Substitutions in an antibody Fv directed at a GNAT family acetyltransferase

Target, a GNAT family acetyltransferase from Bacillota: MEIYEVEKRTAQLLTSLLDIWEGSVRATHHFLSDAEIDRIREYVPQALTGVKHLIVAKNDRGEPVAFMGTDLDEQGDPYPLLYMKLM

Starting Fv, with heavy (HC) and light (LC) chains each numbered sequentially: VH: QVQLVQSGAEVKKPGSSVKVSCKASGGTSELYVVGWVRQAPGQGLEWVGSVLPEFRSTNYARKFQGRVTITADKSSNIAYMELTSLRFEDTAVYYCARNDLDDSDGSSGNNLHAFDVWGQGTTVTVSS VL: QSALTQPPSASGSPGQSVTISCTGTYNDIGNSDYVSWYQQHAGKVPKLMIFEVSKRPSGVPDRFSGSKSGNTASLTVSGLQAEDEADYYCSSGPRSTIPLVFGGGTKLTVL

Structure prediction before any mutation:
């Protein structure tokens, strides 16, 4: 498994990460209603596109299996905006 | 060399709706943002909202939430902004603007907030 | 949303330098890499002059420069020319999911 920070975000990469997000959140975030998940899904592509740091883990076949997006809070400290892994 | 051409001027009554179109030509990027920015007479620029057409993902300014809908049709390369429940204060020139994210010359590949190509503007006049 | 504060006007003589400020919050400016500047001549559409604080699009002269210190971004126009007379707007989008905001605009007069 290799972990790297994305230098260029492409439609292909973001589509793969969106699929990981949706599969993971529906499998593991049962405290969110379907309506809440659907609302979050509407903005996830913007977050994946625009988050300051996008870190991806890929398997030995080069396929993305997890990601984390981070940004800064009001104090300038890093916090995860998005975190998902393929289950 | 993306060019953006908007639909023509509209005169609307208060309480009605307007839908402005923005057609792109010459672009080949699959990842781009289209923003809508308005300018009332003698006033500054005001962001209305944006869309990522690849994902149909939208974001709206808080003051327009609930009254604005921004859509895009990738097959026709047309984006739309619809504003409902029009008020006199909505009288403005409405611009569409665009930034291509996957063909950046520099580091604009994740910049949803810079618009380097602008449409000619569509004047919307709300009058009784 | 947070407003970005610009001086309403600025002026300079040909050949001089003029700096236009754009002040916001930490979230809008201090922590943002996505500060932009737009030039708008009377009756024309806006033109992007600076993006990502200090970068120039192709075709924008290098006498236009941008910088940021703390919660204030600055546009500097050096070697001022008559054609630089226009309205200038800063903008920022501090995060992918936070709305874009514009400054109120600065009318630059070339004396």
């Amino acid at each position: 498994m290799e972990i790297y920070e994305v230098e260029k975000r492409t439609a292909q990469l973001l589509t793969s990460l969106l699929d990981i997000w949706e599969g993971s959140v529906r499998a593991t975030h049962h405290f969110l209603s379907d309506a809440e998940i659907d609302r979050i899904r509407e903005y996830v592509p913007q977050a994946l596109t625009g988050v300051k740091h996008l870190i991806v883990a890929k398997n030995d076949r080069g396929e993305p299996v997890a990601f984390m997006g981070t940004d800064l809070d009001e104090q300038g400290d890093p916090y995860p905006l998005l975190y998902m892994k393929l289950m | 060399q993306v060019q953006l051409v908007q639909s023509g001027a509209e005169v609307k009554k208060p309480g009605s709706s307007v839908k402005v179109s923005c057609k792109a030509s010459g672009g080949t990027s699959e990842l781009y943002v289209v923003g809508w920015v308005r300018q009332a007479p003698g006033q500054g620029l005001e962001w209305v909202g944006s869309v990522l057409p690849e994902f149909r993902s939208t974001n709206y300014a808080r003051k327009f939430q609930g009254r604005v809908t921004i859509t895009a049709d990738k097959s026709s390369n047309i984006a739309y902004m619809e504003l409902t429940s029009l008020r006199f204060e909505d009288t403005a020139v409405y611009y569409c603007a665009r930034n291509d994210l996957d063909d950046s010359d520099g580091s604009s590949g994740n910049n949803l907030h810079a618009f380097d190509v602008w449409g000619q503007g569509t004047t919307v006049t709300v009058s009784s | 949303q947070s407003a970005l504060t610009q001086p309403p006007s600025a002026s300079g003589s040909p050949g001089q330098s003029v700096t236009i400020s754009c002040t916001g919050t930490y979230n809008d400016i201090g922590n943002s890499d996505y500060v932009s500047w737009y030039q708008q001549h009377a009756g024309k559409v806006p033109k992007l002059m600076i993006f990502e604080v200090s970068k120039r699009p192709s075709g924008v002269p290098d006498r236009f420069s941008g910088s940021k210190s703390g919660n204030t971004a600055s546009l500097t126009v050096s070697g001022l020319q008559a054609e630089d007379e226009a309205d200038y707007y800063c903008s920022s989008g501090p995060r992918s999911t936070i709305p874009l905001v514009f400054g109120g605009g600065t009318k630059l007069t070339v004396l």

Nothing here is measured; all structures and effects on binding are computed predictions.

1. Predicted binding to the target under HC E30D + HC F55P is improved. HC E30 only grazes target A11, whereas the shorter aspartate rests against it and hydrogen-bonds to its backbone. At HC 55, proline keeps phenylalanine's contacts with target L14 and P45, gives up L18 and adds A11 and T15. HC R56 and T58 also gain polar bonds to target E42, and HC L31 reaches target R9, although HC E54 leaves target A11. The compact ring may seat CDR-H2 better against the target's helices, but neither substitution is tested alone. Both are carried forward, and this variant becomes the reference.

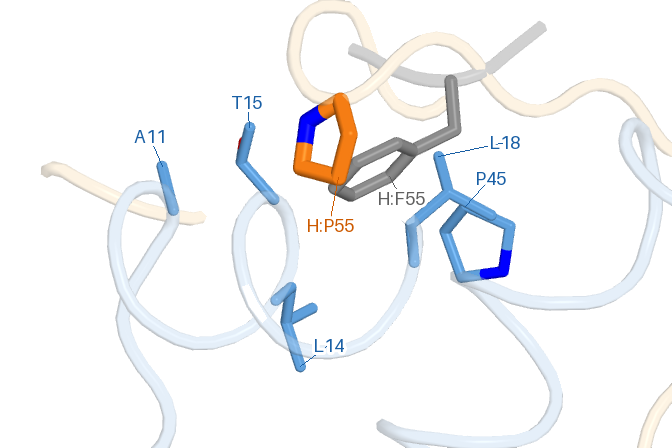
HC F55P with target A11, L14, T15, L18 and P45; the old side chain is gray, the new one orange and the target residues blue. These views use one predicted model apiece and draw its polar contacts as dashes; some don't hold up in repeat predictions, and the text doesn't count them.

2. For the HC P55R + HC L112I variant, binding is expected to be much weaker than that of the reference. No reliable arrangement of the complex emerges, so the new contacts are unknown. Arginine plausibly suits the largely nonpolar patch around target L14 and P45 poorly, though isoleucine may also disturb the contact of HC 112 with target T49.

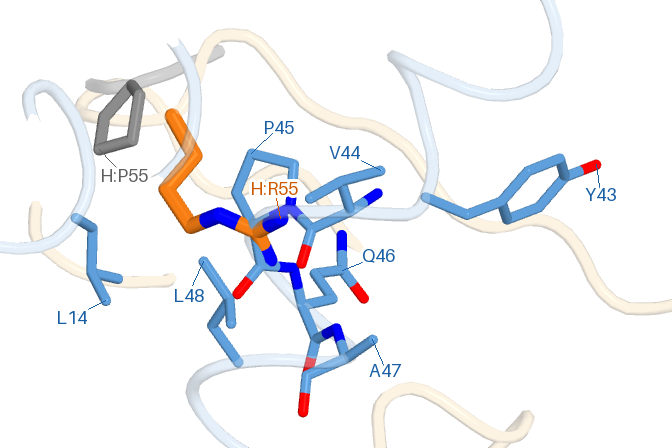
HC P55R, superimposed on the reference pose, with target L14 and Y43 through L48.

3. Predicted affinity after LC T97L stands about level with that of the reference. This CDR-L3 threonine has no persistent contact with the target, and leucine merely brushes target Y43, Q46 and A47. The added nonpolar surface probably buries too little to matter, and the substitution is not kept.

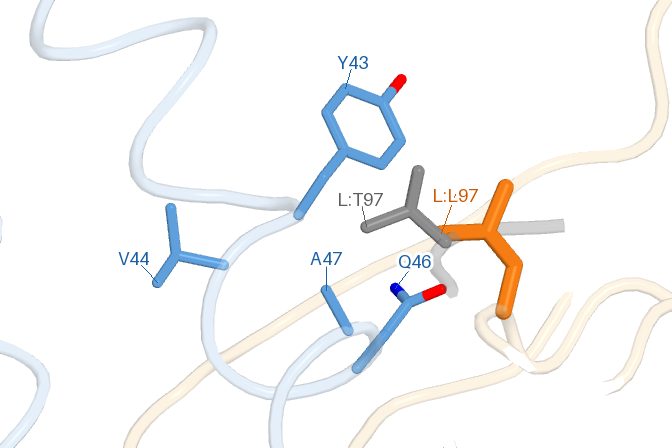
LC T97L with target Y43, V44, Q46 and A47.

4. Once LC P99I is introduced, the modelled interaction with the target strengthens. Neither proline nor isoleucine at this CDR-L3 position steadily touches the target, and HC D30 and P55 both lose their packing against target A11. The contacts do not explain the gain; a change in loop shape or flexibility is one possibility. LC P99I joins the reference.

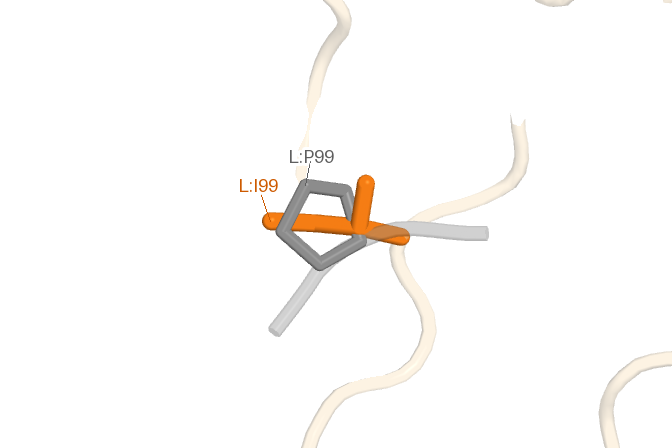
LC P99I, with no target residue near enough to be drawn.

5. Introducing HC L31M + HC S57W greatly decreases predicted affinity, and the Fv cannot be placed with confidence. In the reference, HC L31 lies against target R9, A11 and L14, while HC S57 sits on target P45 and hydrogen-bonds to Q46 and the backbone of E42. Tryptophan removes the hydroxyl and probably crowds this site, although the flexible methionine may share responsibility.

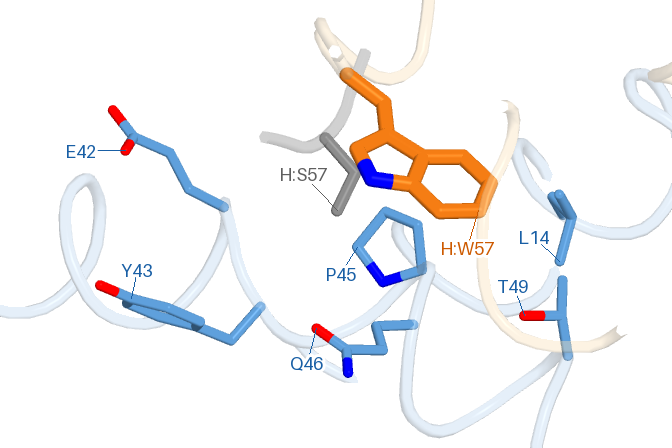
HC S57W with target L14, E42, Y43, P45, Q46 and T49.

6. Binding under LC Y26W + LC I98W is predicted to be impaired. LC W26 still contacts target E74. LC W98 retains the packing and backbone hydrogen bond to target Q46, and adds contact with P45 and a hydrogen bond to T49. Meanwhile, HC L52 loses target P45. The indole may compete with CDR-H2 for that surface, but the contacts alone do not clearly account for the decline.

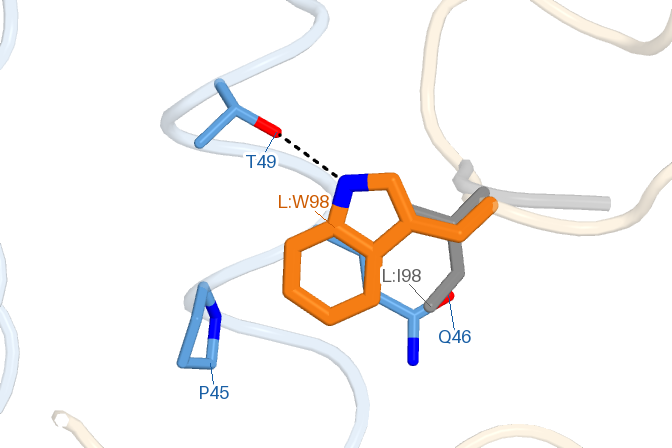
LC I98W with target P45, Q46 and T49.

7. For HC S57F + LC Y26Q, expected binding is far weaker than that of the reference. Phenylalanine lies against target E42, P45 and Q46 but makes none of serine's hydrogen bonds. Its neighbour HC T58 stops bonding to target E42, HC L52 leaves target P45, and LC Q26 fails to hold target E74. New CDR-H1 contacts with target T10 and A11 evidently do not compensate. Nonpolar packing seems a poor replacement for the polar network around HC 57, though the LC loss may contribute.

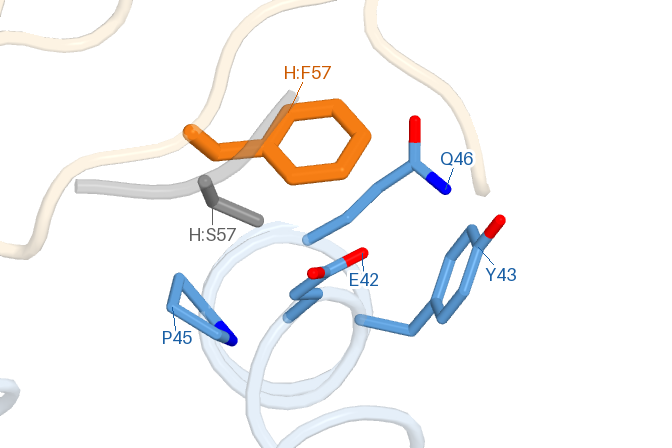
HC S57F with target E42, Y43, P45 and Q46.

8. Computed affinity after HC P55M + HC S57E stands far below that of the reference, and the binding geometry is uncertain. Methionine is nonpolar but lacks the rigid ring that meets target L14, T15 and P45. Glutamate cannot donate hydrogen bonds as serine does and would bring negative charge close to target E42. Either change could unseat CDR-H2.

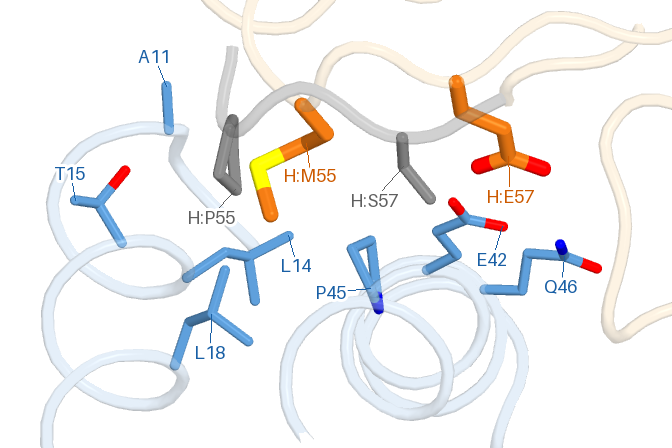
HC P55M + HC S57E with target A11, L14, T15, L18, E42, P45 and Q46.

9. Once HC P55K + LC Y26F is introduced, the predicted interaction weakens sharply, leaving no dependable model of the interface. Lysine, like arginine in trial 2, would put a long, charged side chain beside target L14 and P45. That seems a likelier cause than removing a hydroxyl from the LC ring next to target E74, but this trial does not separate them.

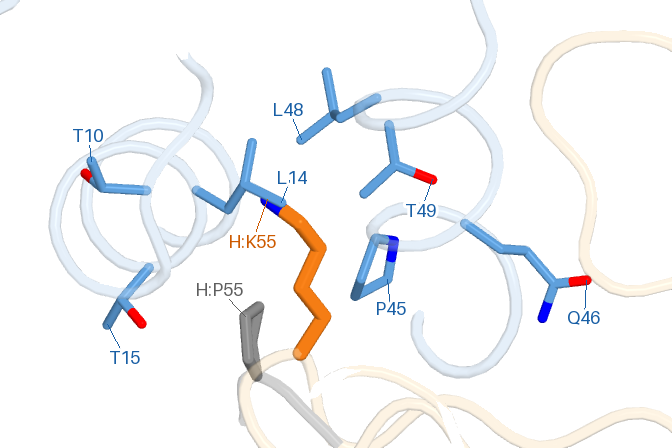
HC P55K, superimposed on the reference pose, with target T10, L14, T15, P45, Q46, L48 and T49.

10. Introducing HC P55V + LC Y26K greatly lowers modelled affinity. Valine contacts target A11 and P45 but loses L14 and T15. HC T58 no longer bonds to target E42, and HC L52 shifts from target P45 to Q46. LC K26 makes no lasting contact with target E74 despite their opposite charges. Being small and nonpolar may therefore be insufficient at HC 55, where proline perhaps also shapes the loop, although losing the LC aromatic ring could matter too.

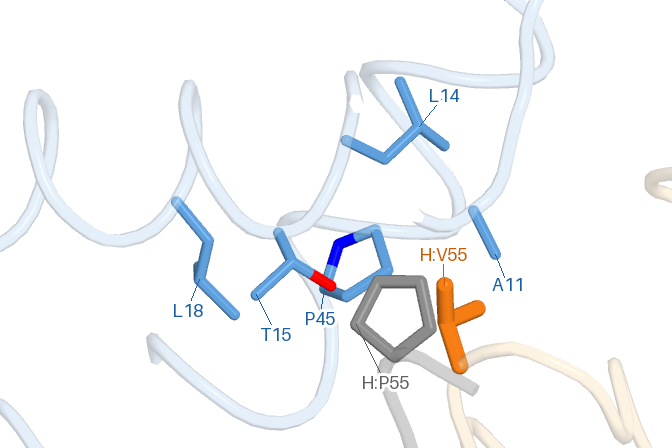
HC P55V with target A11, L14, T15, L18 and P45.

11. Predicted binding under HC L31V + HC S57K is severely impaired. The complex is too uncertain for new contacts to be assigned. Valine may be too short to span target R9, A11 and L14 as leucine does. Lysine might seem a partner for target E42, but serine bonds to that residue's backbone at close range, a geometry that a long side chain is unlikely to reproduce.

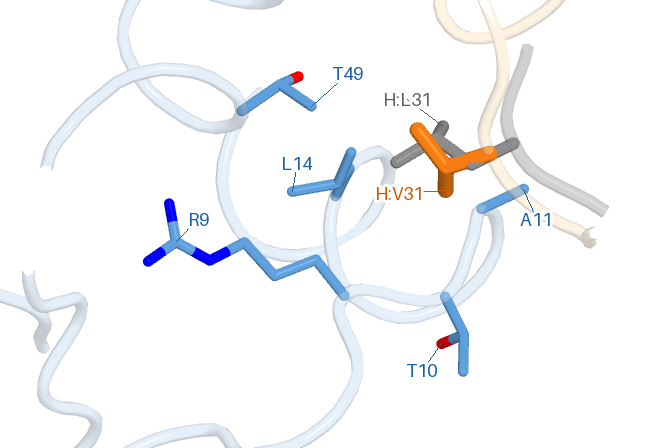
HC L31V with target R9, T10, A11, L14 and T49.

12. For LC Y26F + LC D33T, binding is expected to be roughly on par with that of the reference. Phenylalanine keeps the contact with target E74, threonine gives up the salt bridge to target K52, and HC P55 regains target A11. Unless opposing effects cancel, neither the tyrosine hydroxyl nor that salt bridge contributes much, which also points toward HC P55K as the main liability in trial 9. The reference is unchanged.

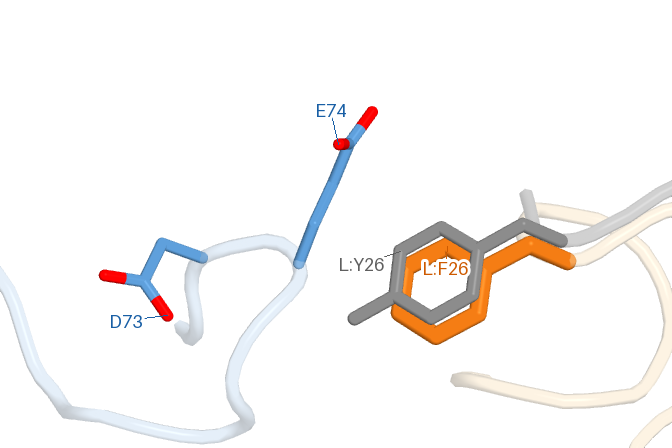
LC Y26F with target D73 and E74.

13. Predicted affinity after HC S57L + LC R95T falls far below that of the reference, with no trustworthy placement of the Fv. Leucine cannot supply serine's side-chain hydrogen bonds. Threonine removes the charge with which LC R95 pairs with target D71, although it should also relieve any repulsion from nearby target K52. The result resembles earlier enlargements of HC 57, but the share due to LC R95T is unknown.

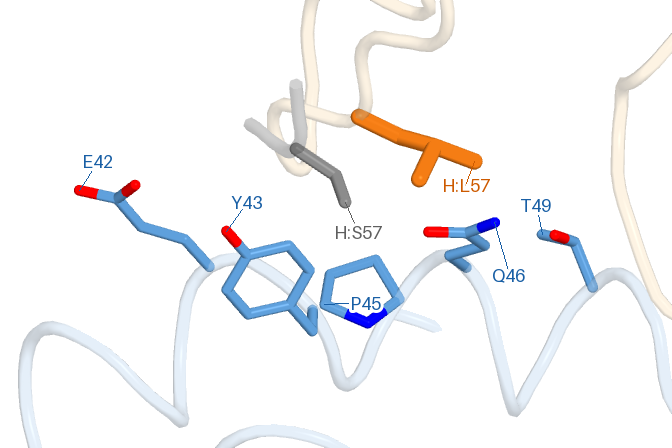
HC S57L with target E42, Y43, P45, Q46 and T49.

14. Once HC S57G + HC L112Y is introduced, the computed interaction weakens. Glycine only skims target E42 and Q46, without serine's hydrogen bonds or its contact with P45. Tyrosine rests on target T49 as leucine does, while HC L52 gains target T49 and HC D30 regains packing on target A11. The decline is milder than in variants with larger residues at HC 57, perhaps because glycine loses the bonds without adding bulk, though the accompanying substitutions differ.

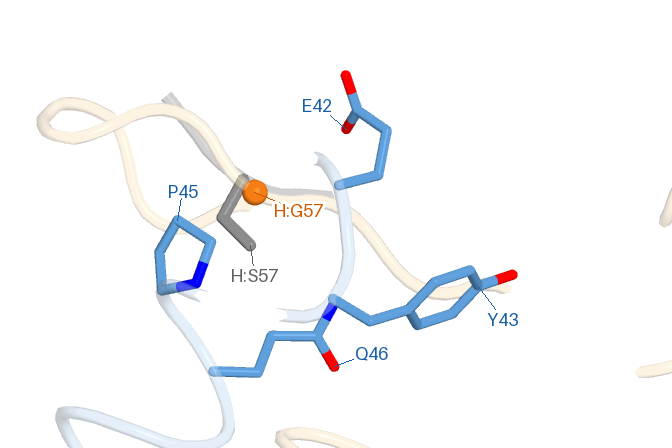
HC S57G with target E42, Y43, P45 and Q46.

15. Introducing LC I29L leaves predicted affinity essentially unchanged. Neither isomer makes sustained contact with the target from this CDR-L1 position, so a conservative exchange presumably has little to alter. It is not carried forward.

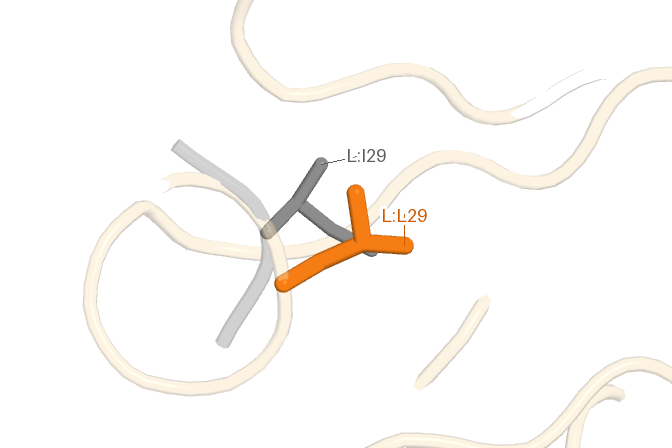
LC I29L, with no target residue near enough to be drawn.

16. Binding under HC P53A + HC A114R is predicted to be improved. Neither position, in CDR-H2 and CDR-H3 respectively, steadily contacts the target before or after. Instead, HC D30 and E54 gain packing against target A11, and HC L31 against target T10. The benefit appears indirect: removing a proline might let the loops settle against this part of the target, but the arginine could equally be responsible. Both substitutions enter the reference.

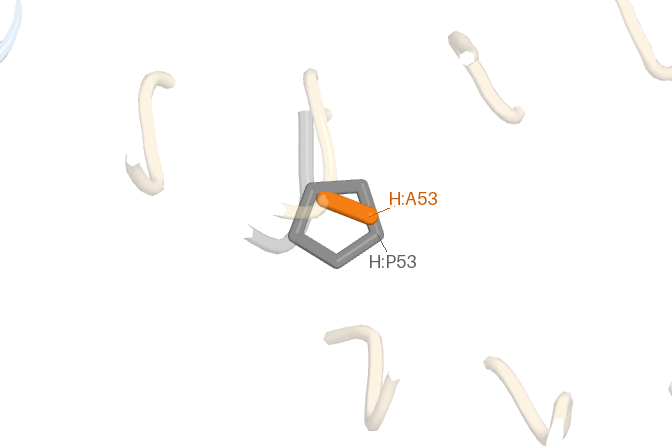
HC P53A, with no target residue near enough to be drawn.

The best design is that of trial 16, which carries HC E30D + HC P53A + HC F55P + HC A114R + LC P99I. Its interface is modelled with confidence, and its predicted binding is far stronger than that of the starting Fv.

Final Fv: VH: QVQLVQSGAEVKKPGSSVKVSCKASGGTSDLYVVGWVRQAPGQGLEWVGSVLAEPRSTNYARKFQGRVTITADKSSNIAYMELTSLRFEDTAVYYCARNDLDDSDGSSGNNLHRFDVWGQGTTVTVSS VL: QSALTQPPSASGSPGQSVTISCTGTYNDIGNSDYVSWYQQHAGKVPKLMIFEVSKRPSGVPDRFSGSKSGNTASLTVSGLQAEDEADYYCSSGPRSTIILVFGGGTKLTVL

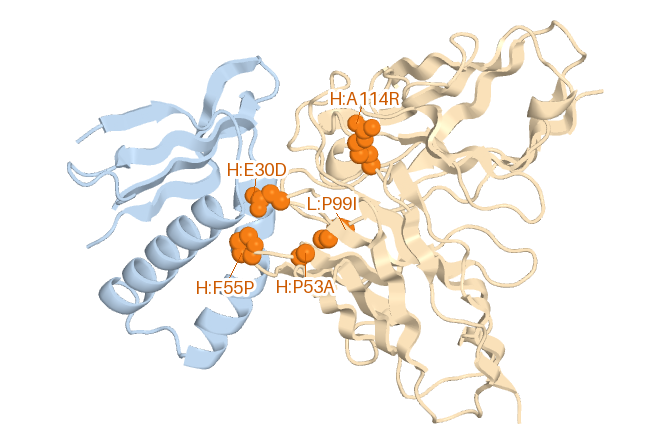
The whole final complex, with the target pale blue, the Fv pale orange and side chains that differ from the start as orange spheres.

The predictions favor an interface centred on CDR-H2 and the target helix bearing E42, P45 and Q46. HC 57 appears to need a small hydrogen-bonding side chain, serine, supported by a salt bridge from HC R56 to target E42 and by hydrogen bonds from HC T58, HC N59 and the LC I98 backbone to target Q46. Proline is favored at HC 55, against target L14 and P45. Alongside, a short polar residue at HC 30 bonds to the backbone of target A11, and leucines at HC 31 and HC 112 cover the surfaces around target L14 and T49 respectively.

On the LC, the favored design keeps an aromatic ring at position 26 beside target E74 and an arginine at position 95 paired with target D71, whereas the LC D33 salt bridge seems dispensable. Loop positions without direct contact also matter, as LC P99I shows in isolation.

The predictions disfavor bulky or charged residues and, less strongly, glycine at HC 57; arginine, lysine, methionine or valine in place of HC P55; and tryptophans at LC 26 and LC 98 together. Most of these preferences are inferred from paired substitutions, but collectively they favor preserving the close fit and hydrogen bonds of CDR-H2 over adding larger side chains.